Mutations in a minibinder designed against an AsnC-type helix-turn-helix protein

The starting design was a 93-residue minibinder with three helices, modelled against a helical face of an HTH AsnC-type domain-containing protein from Nitrososphaerota. No experimental measurements were involved: all structures and effects on binding are computational predictions.

Target sequence: MKTGLDEKDIMILNILQENGRASYSEIAKRLGISEAAAYSRVKKLIKHGYIKRFQAVIDENKVGRAMTAFVAVKAQPHLYDKVLESLVSFPEVLEVHDVTGDYYCLLKLKVRDREALAKTLDEIGRMEGVVSTETKVVLRTLKESPNVYIFNNLSP

Starting binder sequence: SRAIERRLRELERRLDELIEEINENSKQLDALGALAPAREGEGGEGLKERFRSAAREAERSDPEAARLAESMLRNMAEVFAALDEEEELEAQQ

Co-folded model of the target and the binder:
């Protein structure tokens, strides 16, 4: 199966996922290529859309969003798309997933505390078209990563 | 279309060739001592300026280094031109 990525491109993607500020000198050294070749490869990866953006990963606890919850929302069929559109606009909602099932979506929320969670759930529950919600409050997050580790160990 | 797909494959092969040539020529320039050291936090424009400086400084005293530095600048420009063409062709599909 062809991907348009070679082994060096995969190494670059993994390096930049671990440290988005890795220098071209560091990338070149780890790959055994020149800085100019490393730069050219990174520009190719960005232009081809393999690298969508660079962004900081924030510690949500230090910015006062210590509580994570997953909320399943069931909506009436004819209002489902409107519900999805509305949910996307909530700042407390970090993810909205249109999942399998009958007019169901799954949300990831990060809020300050239980009172803030209750307020957000009330707002969602009052939304036109929402039939029910089911909430799972996260007790501990053992792993949460935006990284997609890419293996290049396929053998012939 | 088949014509667009064929051109895209051509551009990808050309990109691979250009990047390998850039790699080899840069190592040759470094071996000749023609490149100033990288500055910490240097971006792509700083890298290009090092090659421009190498070409200017070597113009009369080390013609081989000057030709390599100029070839590097052309190859890097050609990489970006190929990437722009790929983007334009993909927008047509």
């Amino acid at each position: 199966m062809k991907t348009g990525l070679d082994e060096k491109d995969i190494m670059i993607l993994n390096i930049l996922q671990e440290n988005g500020r890795a220098s071209y000198s560091e990338i070149a050294k780890r790959l055994g290529i020149s800085e100019a070749a490393a730069y050219s490869r990174v520009k190719k990866l960005i232009k081809h859309g393999y690298i969508k953006r660079f962004q900081a990963v924030i510690d949500e606890n230090k910015v006062g969003r210590a509580m994570t919850a997953f909320v399943a929302v069931k909506a009436q069929p004819h209002l489902y798309d409107k519900v999805l559109e509305s949910l996307v606009s909530f700042p407390e909602v970090l993810e909205v997933h249109d999942v399998t099932g009958d007019y169901y979506c799954l949300l990831k929320l990060k809020v300050r505390d239980r009172e803030a969670l209750a307020k957000t759930l009330d707002e969602i529950g009052r939304m036109e078209g929402v039939v029910s919600t089911e909430t799972k409050v996260v007790l501990r997050t053992l792993k949460e990563s935006p990284n997609v580790y890419i293996f290049n160990n396929l053998s012939p | 279309s088949r014509a667009i797909e064929r051109r895209l494959r051509e551009l990808e092969r050309r990109l691979d060739e250009l990047i390998e040539e850039i790699n080899e020529n840069s190592k040759q320039l470094d071996a000749l001592g023609a490149l100033a050291p990288a500055r910490e936090g240097e971006g792509g424009e700083g890298l290009k300026e090092r090659f421009r400086s190498a070409a200017r400084e070597a113009e009369r005293s080390d013609p081989e280094a000057a030709r390599l530095a100029e070839s590097m600048l052309r190859n890097m420009a050609e990489v970006f031109a190929a990437l722009d063409e790929e983007e334009e062709l993909e927008a047509q599909q």

Binder helix 1 rested Ile19 on target Ala37, Ser40 and Arg41, and reached the target loop from Gly32 to Ser34. Helix 2 lay against target Glu35, Ala36 and Tyr39, while helix 3 ran past target Tyr39, Lys43, Lys44, Lys47 and His48. All mutations were in the binder, and each mutant was compared with the parent sequence, the best design up to that point.

Mutant 1. L83Q was computed to be unfavorable and was dropped. In helix 3, Leu83 had lain against target Lys43, Lys44 and Lys47, whereas the glutamine mutant could not be placed reliably. Lysines have long hydrocarbon stems, which probably suited leucine better than a polar amide.

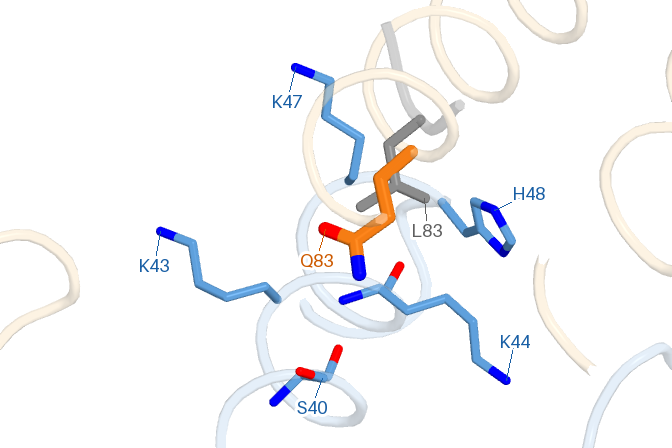
L83Q overlaid on the earlier design's pose, with the old side chain gray, the new one orange, and target Ser40, Lys43, Lys44, Lys47 and His48 blue. Dashes in these pictures mark polar contacts in a single prediction; only those that persist from model to model count as bonds in the text.

Mutant 2. With L15I, the design was less likely to bind, by the model, and Leu15 was retained. This helix 1 residue had only grazed target His48, yet the mutant's placement was uncertain. Isoleucine branches close to the backbone and may have fitted the helix less well.

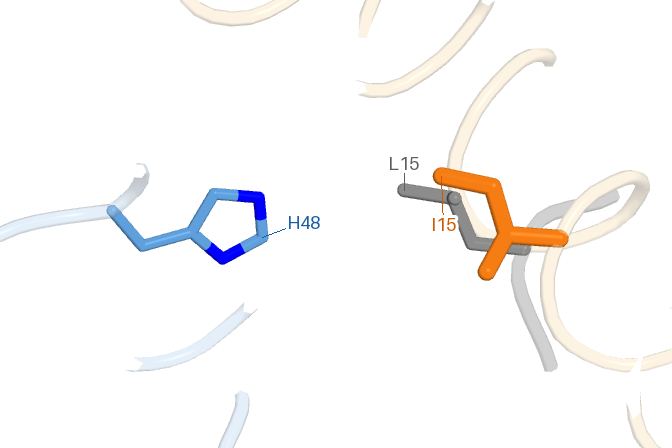
L15I overlaid on the earlier design's pose, near target His48.

Mutant 3. N23D was computed to be favorable and entered the parent sequence. Like the asparagine, Asp23 in helix 1 touched target Ile33 and Ala37 and hydrogen-bonded to Ser34, including its backbone. Elsewhere, binder Glu86 lost its packing against target His48. Ser34 lies just before a target helix, where a partial positive charge may have favored the carboxylate.

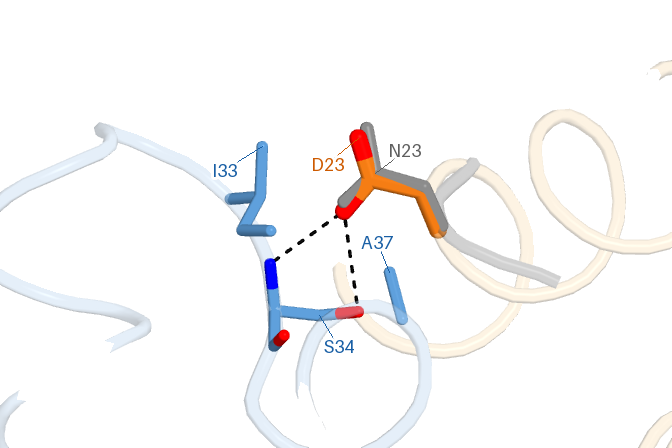
N23D with target Ile33, Ser34 and Ala37.

Mutant 4. I19V made the design far less likely to bind, by the model, and was rejected. Ile19 had nestled against target Ala37, Ser40 and Arg41, but valine left no dependable binding arrangement. The loss of a single carbon suggested that the fit here was close.

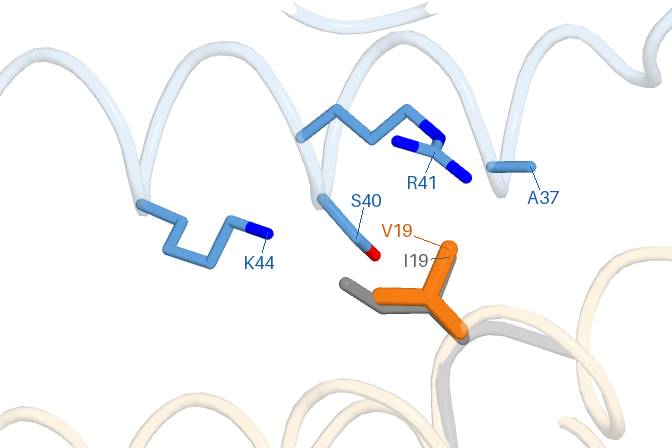
I19V with target Ala37, Ser40, Arg41 and Lys44.

Mutant 5. E87V was computed to be roughly neutral and was not adopted. Glu87, in helix 3, had both packed against target Lys47 and formed a salt bridge with it. Valine kept only the packing, so the charge pair appeared dispensable.

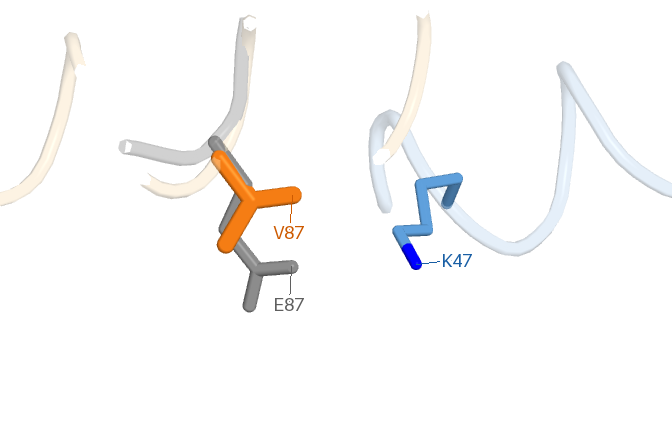
E87V beside target Lys47.

Mutant 6. The E87D mutant was less likely to bind, by the model, so glutamate stayed. The shorter aspartate preserved both the packing and the salt bridge with target Lys47, and the contacts therefore did not explain the decline.

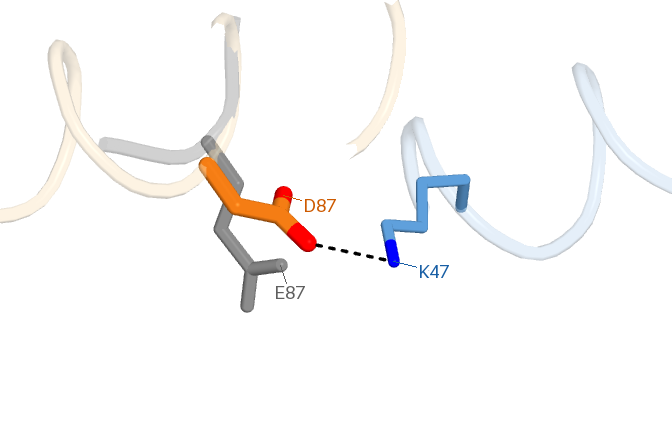
E87D beside target Lys47.

Mutant 7. A58Q, in helix 2, was computed to be favorable and was carried forward. Neither alanine nor glutamine made lasting contact with the target, so any benefit was presumably indirect.

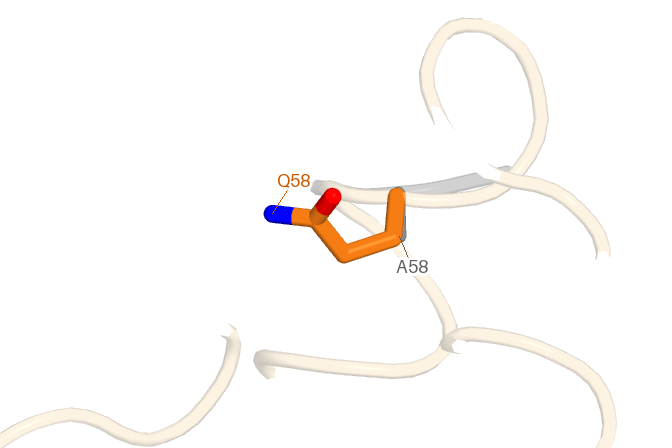
A58Q, with no target residue close enough to be drawn.

Mutant 8. Together, F51H, F80L and E86R were computed to be strongly unfavorable and were discarded. In helix 2, His51 scarcely reached target Ala36, which phenylalanine had covered. In helix 3, Leu80 kept target Lys43 but lost Tyr39, while Arg86 preserved the contacts with target His48. Binder Ile19 and Glu87 also stopped packing against target Lys44 and Lys47, respectively. Thinner packing was a plausible cause, but no single mutation could be blamed.

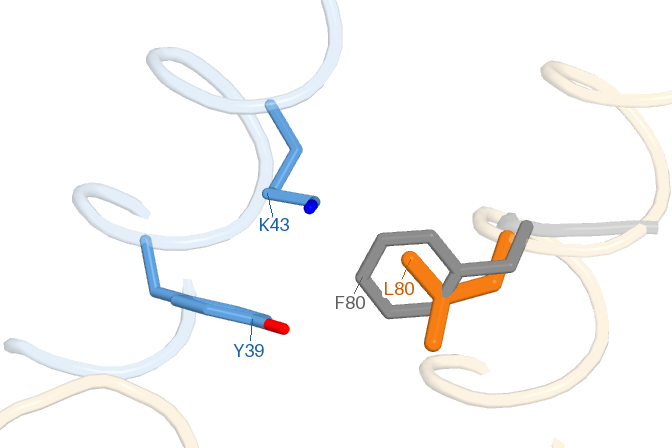
F80L with target Tyr39 and Lys43.

Mutant 9. I19V, now in the updated parent sequence, was again far less likely to bind, by the model, and was rejected. Isoleucine had touched target Ser40, Arg41 and Lys44, but valine reached only Arg41. A new contact between binder Leu83 and target His48 evidently did not make up for the shorter side chain.

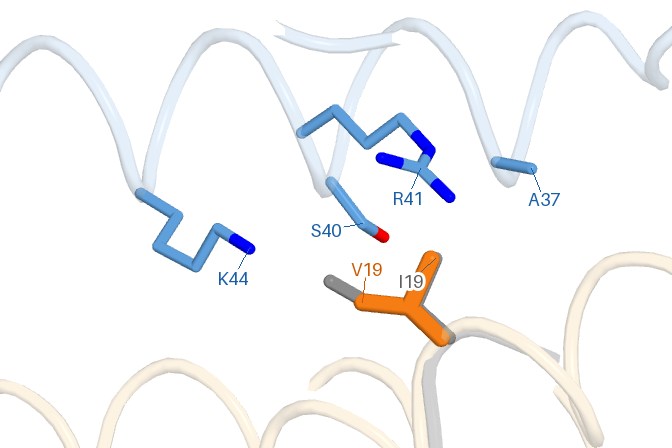
I19V with target Ala37, Ser40, Arg41 and Lys44.

Mutant 10. For I22Y, the computed effect was strongly unfavorable, and isoleucine was kept. Ile22 in helix 1 had rested on target Ala36, whereas the tyrosine mutant had no reliable placement. The close approach to a small alanine probably left too little room for the ring.

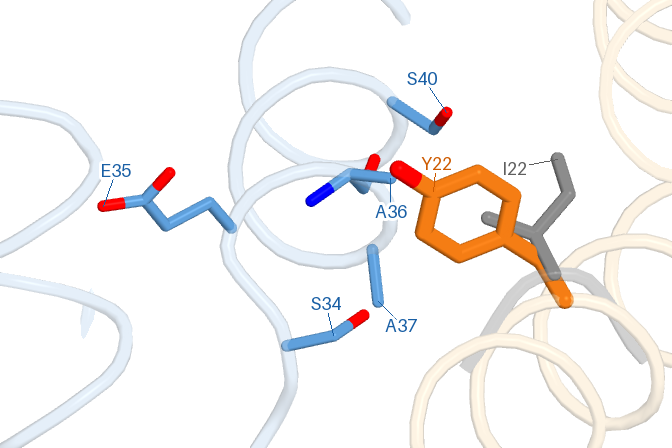
I22Y overlaid on the earlier design's pose, with target Ser34, Glu35, Ala36, Ala37 and Ser40.

Mutant 11. G44M was computed to be unfavorable and was set aside. Gly44 in helix 2 had skimmed target Tyr24 and Tyr39, and methionine packed against Tyr39. The added contact did not account for the result, although the backbone may have needed glycine's flexibility.

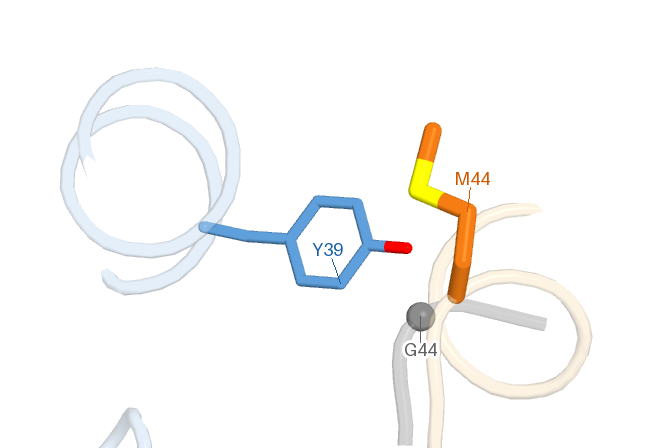
G44M beside target Tyr39.

Mutant 12. Combining A38I, L83N and D84L left the design far less likely to bind, by the model, and none was kept. Loop residue Ala38 had brushed target Glu35, Leu83 had lain against target Lys44 and Lys47, and Asp84 had formed a salt bridge with Lys47. The mutant's position was unresolved. A polar residue at 83 echoed L83Q, but the three effects could not be separated.

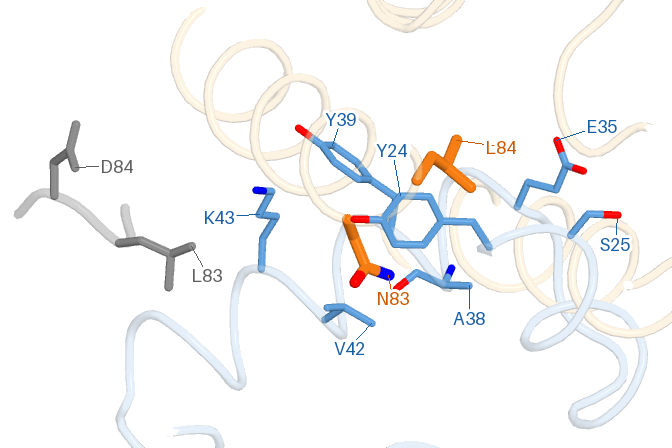
L83N and D84L overlaid on the earlier design's pose, with target residues including Tyr24, Glu35, Tyr39 and Lys43.

Mutant 13. I19A, A38V and F80Y were jointly computed to be strongly unfavorable and were dropped. The parent's contacts, from Ile19 to target Ser40, Arg41 and Lys44, from Phe80 to target Tyr39 and Lys43, and faintly from Ala38 to target Glu35, gave way to an uncertain arrangement. Given the valine results, shortening Ile19 was a likely contributor.

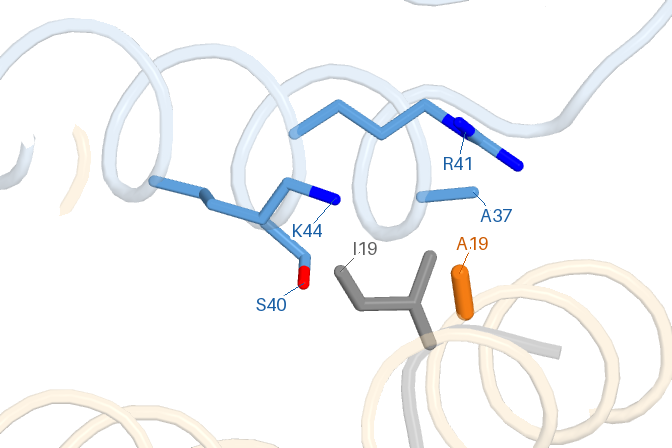
I19A with target Ala37, Ser40, Arg41 and Lys44.

Mutant 14. With M72V, in helix 3, the design was more likely to bind, by the model, and became the parent sequence. Both side chains made only marginal contact with target Ala36. Binder Asp16 lost its salt bridge to target Lys44, and binder Leu47 its packing on Ala36, so the contacts left the gain unexplained.

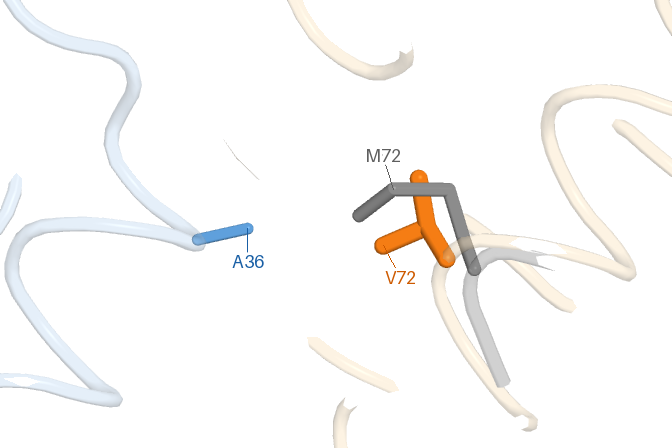
M72V near target Ala36.

Mutant 15. E5R, E70R and F80D were computed to be favorable as a set, and all were carried forward. Positions 5 (helix 1) and 70 (helix 3) had no persistent target contact before or after. Asp80 gave up phenylalanine's contact with target Tyr39, but still packed against Lys43 and added a salt bridge to it. Binder Asp16 regained its bridge to target Lys44, and binder Leu83 picked up target Lys43, although binder Lys48 now lay near that same positive charge. Better charge pairing may have helped, but no mutation was tested alone.

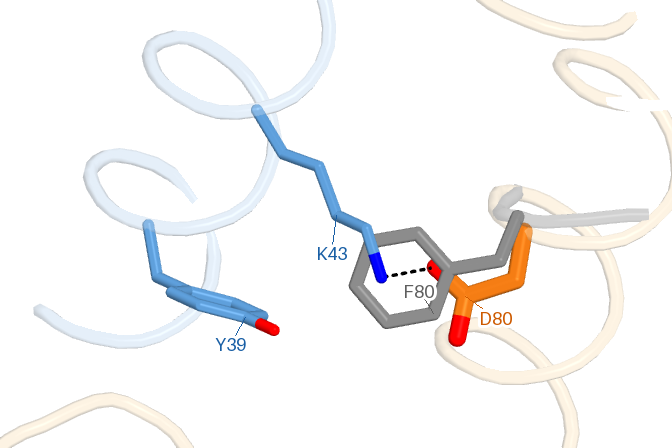
F80D with target Tyr39 and Lys43.

Mutant 16. I19Y was computed to be strongly unfavorable and was rejected. Tyrosine kept target Ser40 and Arg41 but lost Ala37. Binder Asp16 lost its bridge to target Lys44 and sat near the like-charged target Asp6, while binder Glu12 lost a hydrogen bond to target His48. The ring probably shifted helix 1, suggesting that this site tolerated extra bulk as poorly as a shorter side chain.

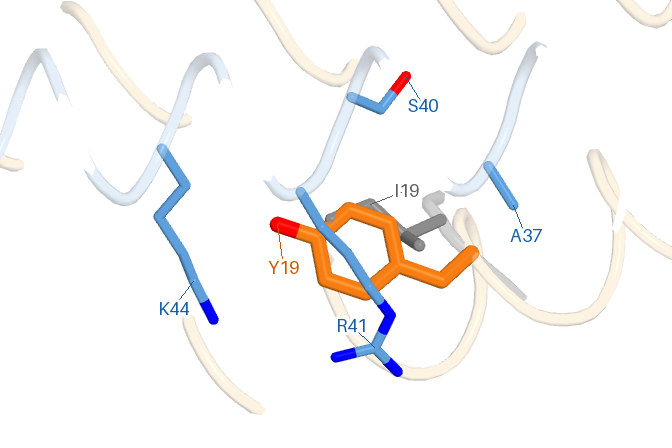
I19Y with target Ala37, Ser40, Arg41 and Lys44.

Mutant 17. After K48L, in helix 2, the design was about as likely to bind, by the model, and the parent sequence stood. Leucine removed the like-charge pairing with target Lys43 but largely lost lysine's packing on target Tyr39. The two effects may have cancelled.

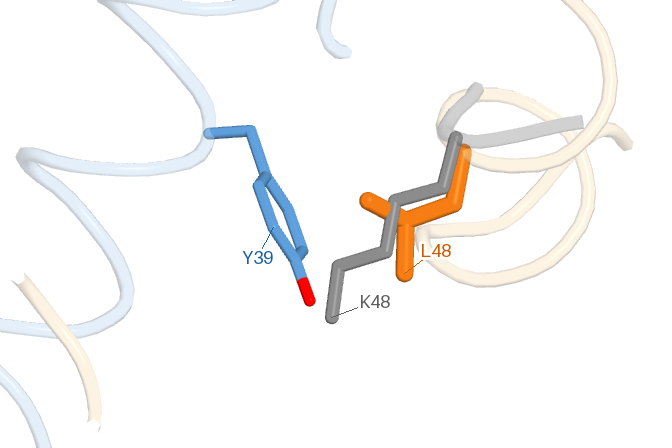
K48L beside target Tyr39.

The best design was mutant 15, carrying E5R, N23D, A58Q, E70R, M72V and F80D. By the model, it was far more likely to bind than the starting design, and its interface was predicted with confidence.

Final binder sequence: SRAIRRRLRELERRLDELIEEIDENSKQLDALGALAPAREGEGGEGLKERFRSAAREQERSDPEAARLARSVLRNMAEVDAALDEEEELEAQQ

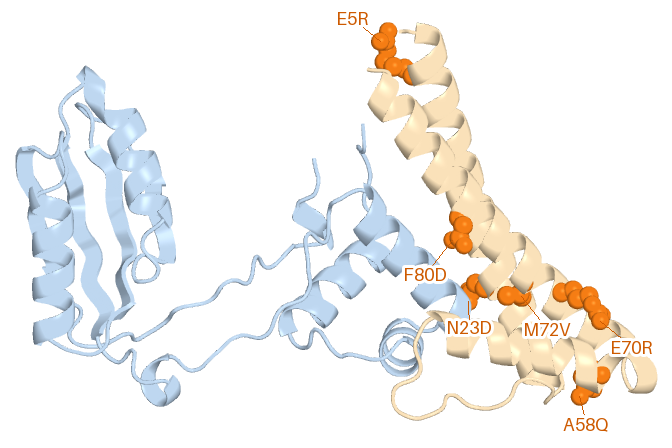
The final complex, with the target pale blue, the binder pale orange and side chains that differ from the start as orange spheres.

The predictions favored closely fitted aliphatic side chains at the heart of the interface: binder Ile19 on target Ala37, Ser40 and Arg41, Ile22 on target Ala36, and Leu83 along target Lys43, Lys44 and Lys47. Binder Phe51 also covered Ala36, and binder Leu47 and Met76 lay against target Tyr39, although these were not varied individually.

Around this core, the predictions favored aspartate at binder position 23, facing target Ser34. The best design also paired binder Asp16, Asp80 and Asp84 with target Lys44, Lys43 and Lys47, respectively, and binder Arg50 with target Glu35. Not every charge pair appeared necessary, since position 87 accepted valine yet fared worse with aspartate. The predictions argued against shrinking or enlarging Ile19, and against tyrosine at 22, a polar amide at 83, isoleucine at 15 and methionine at 44.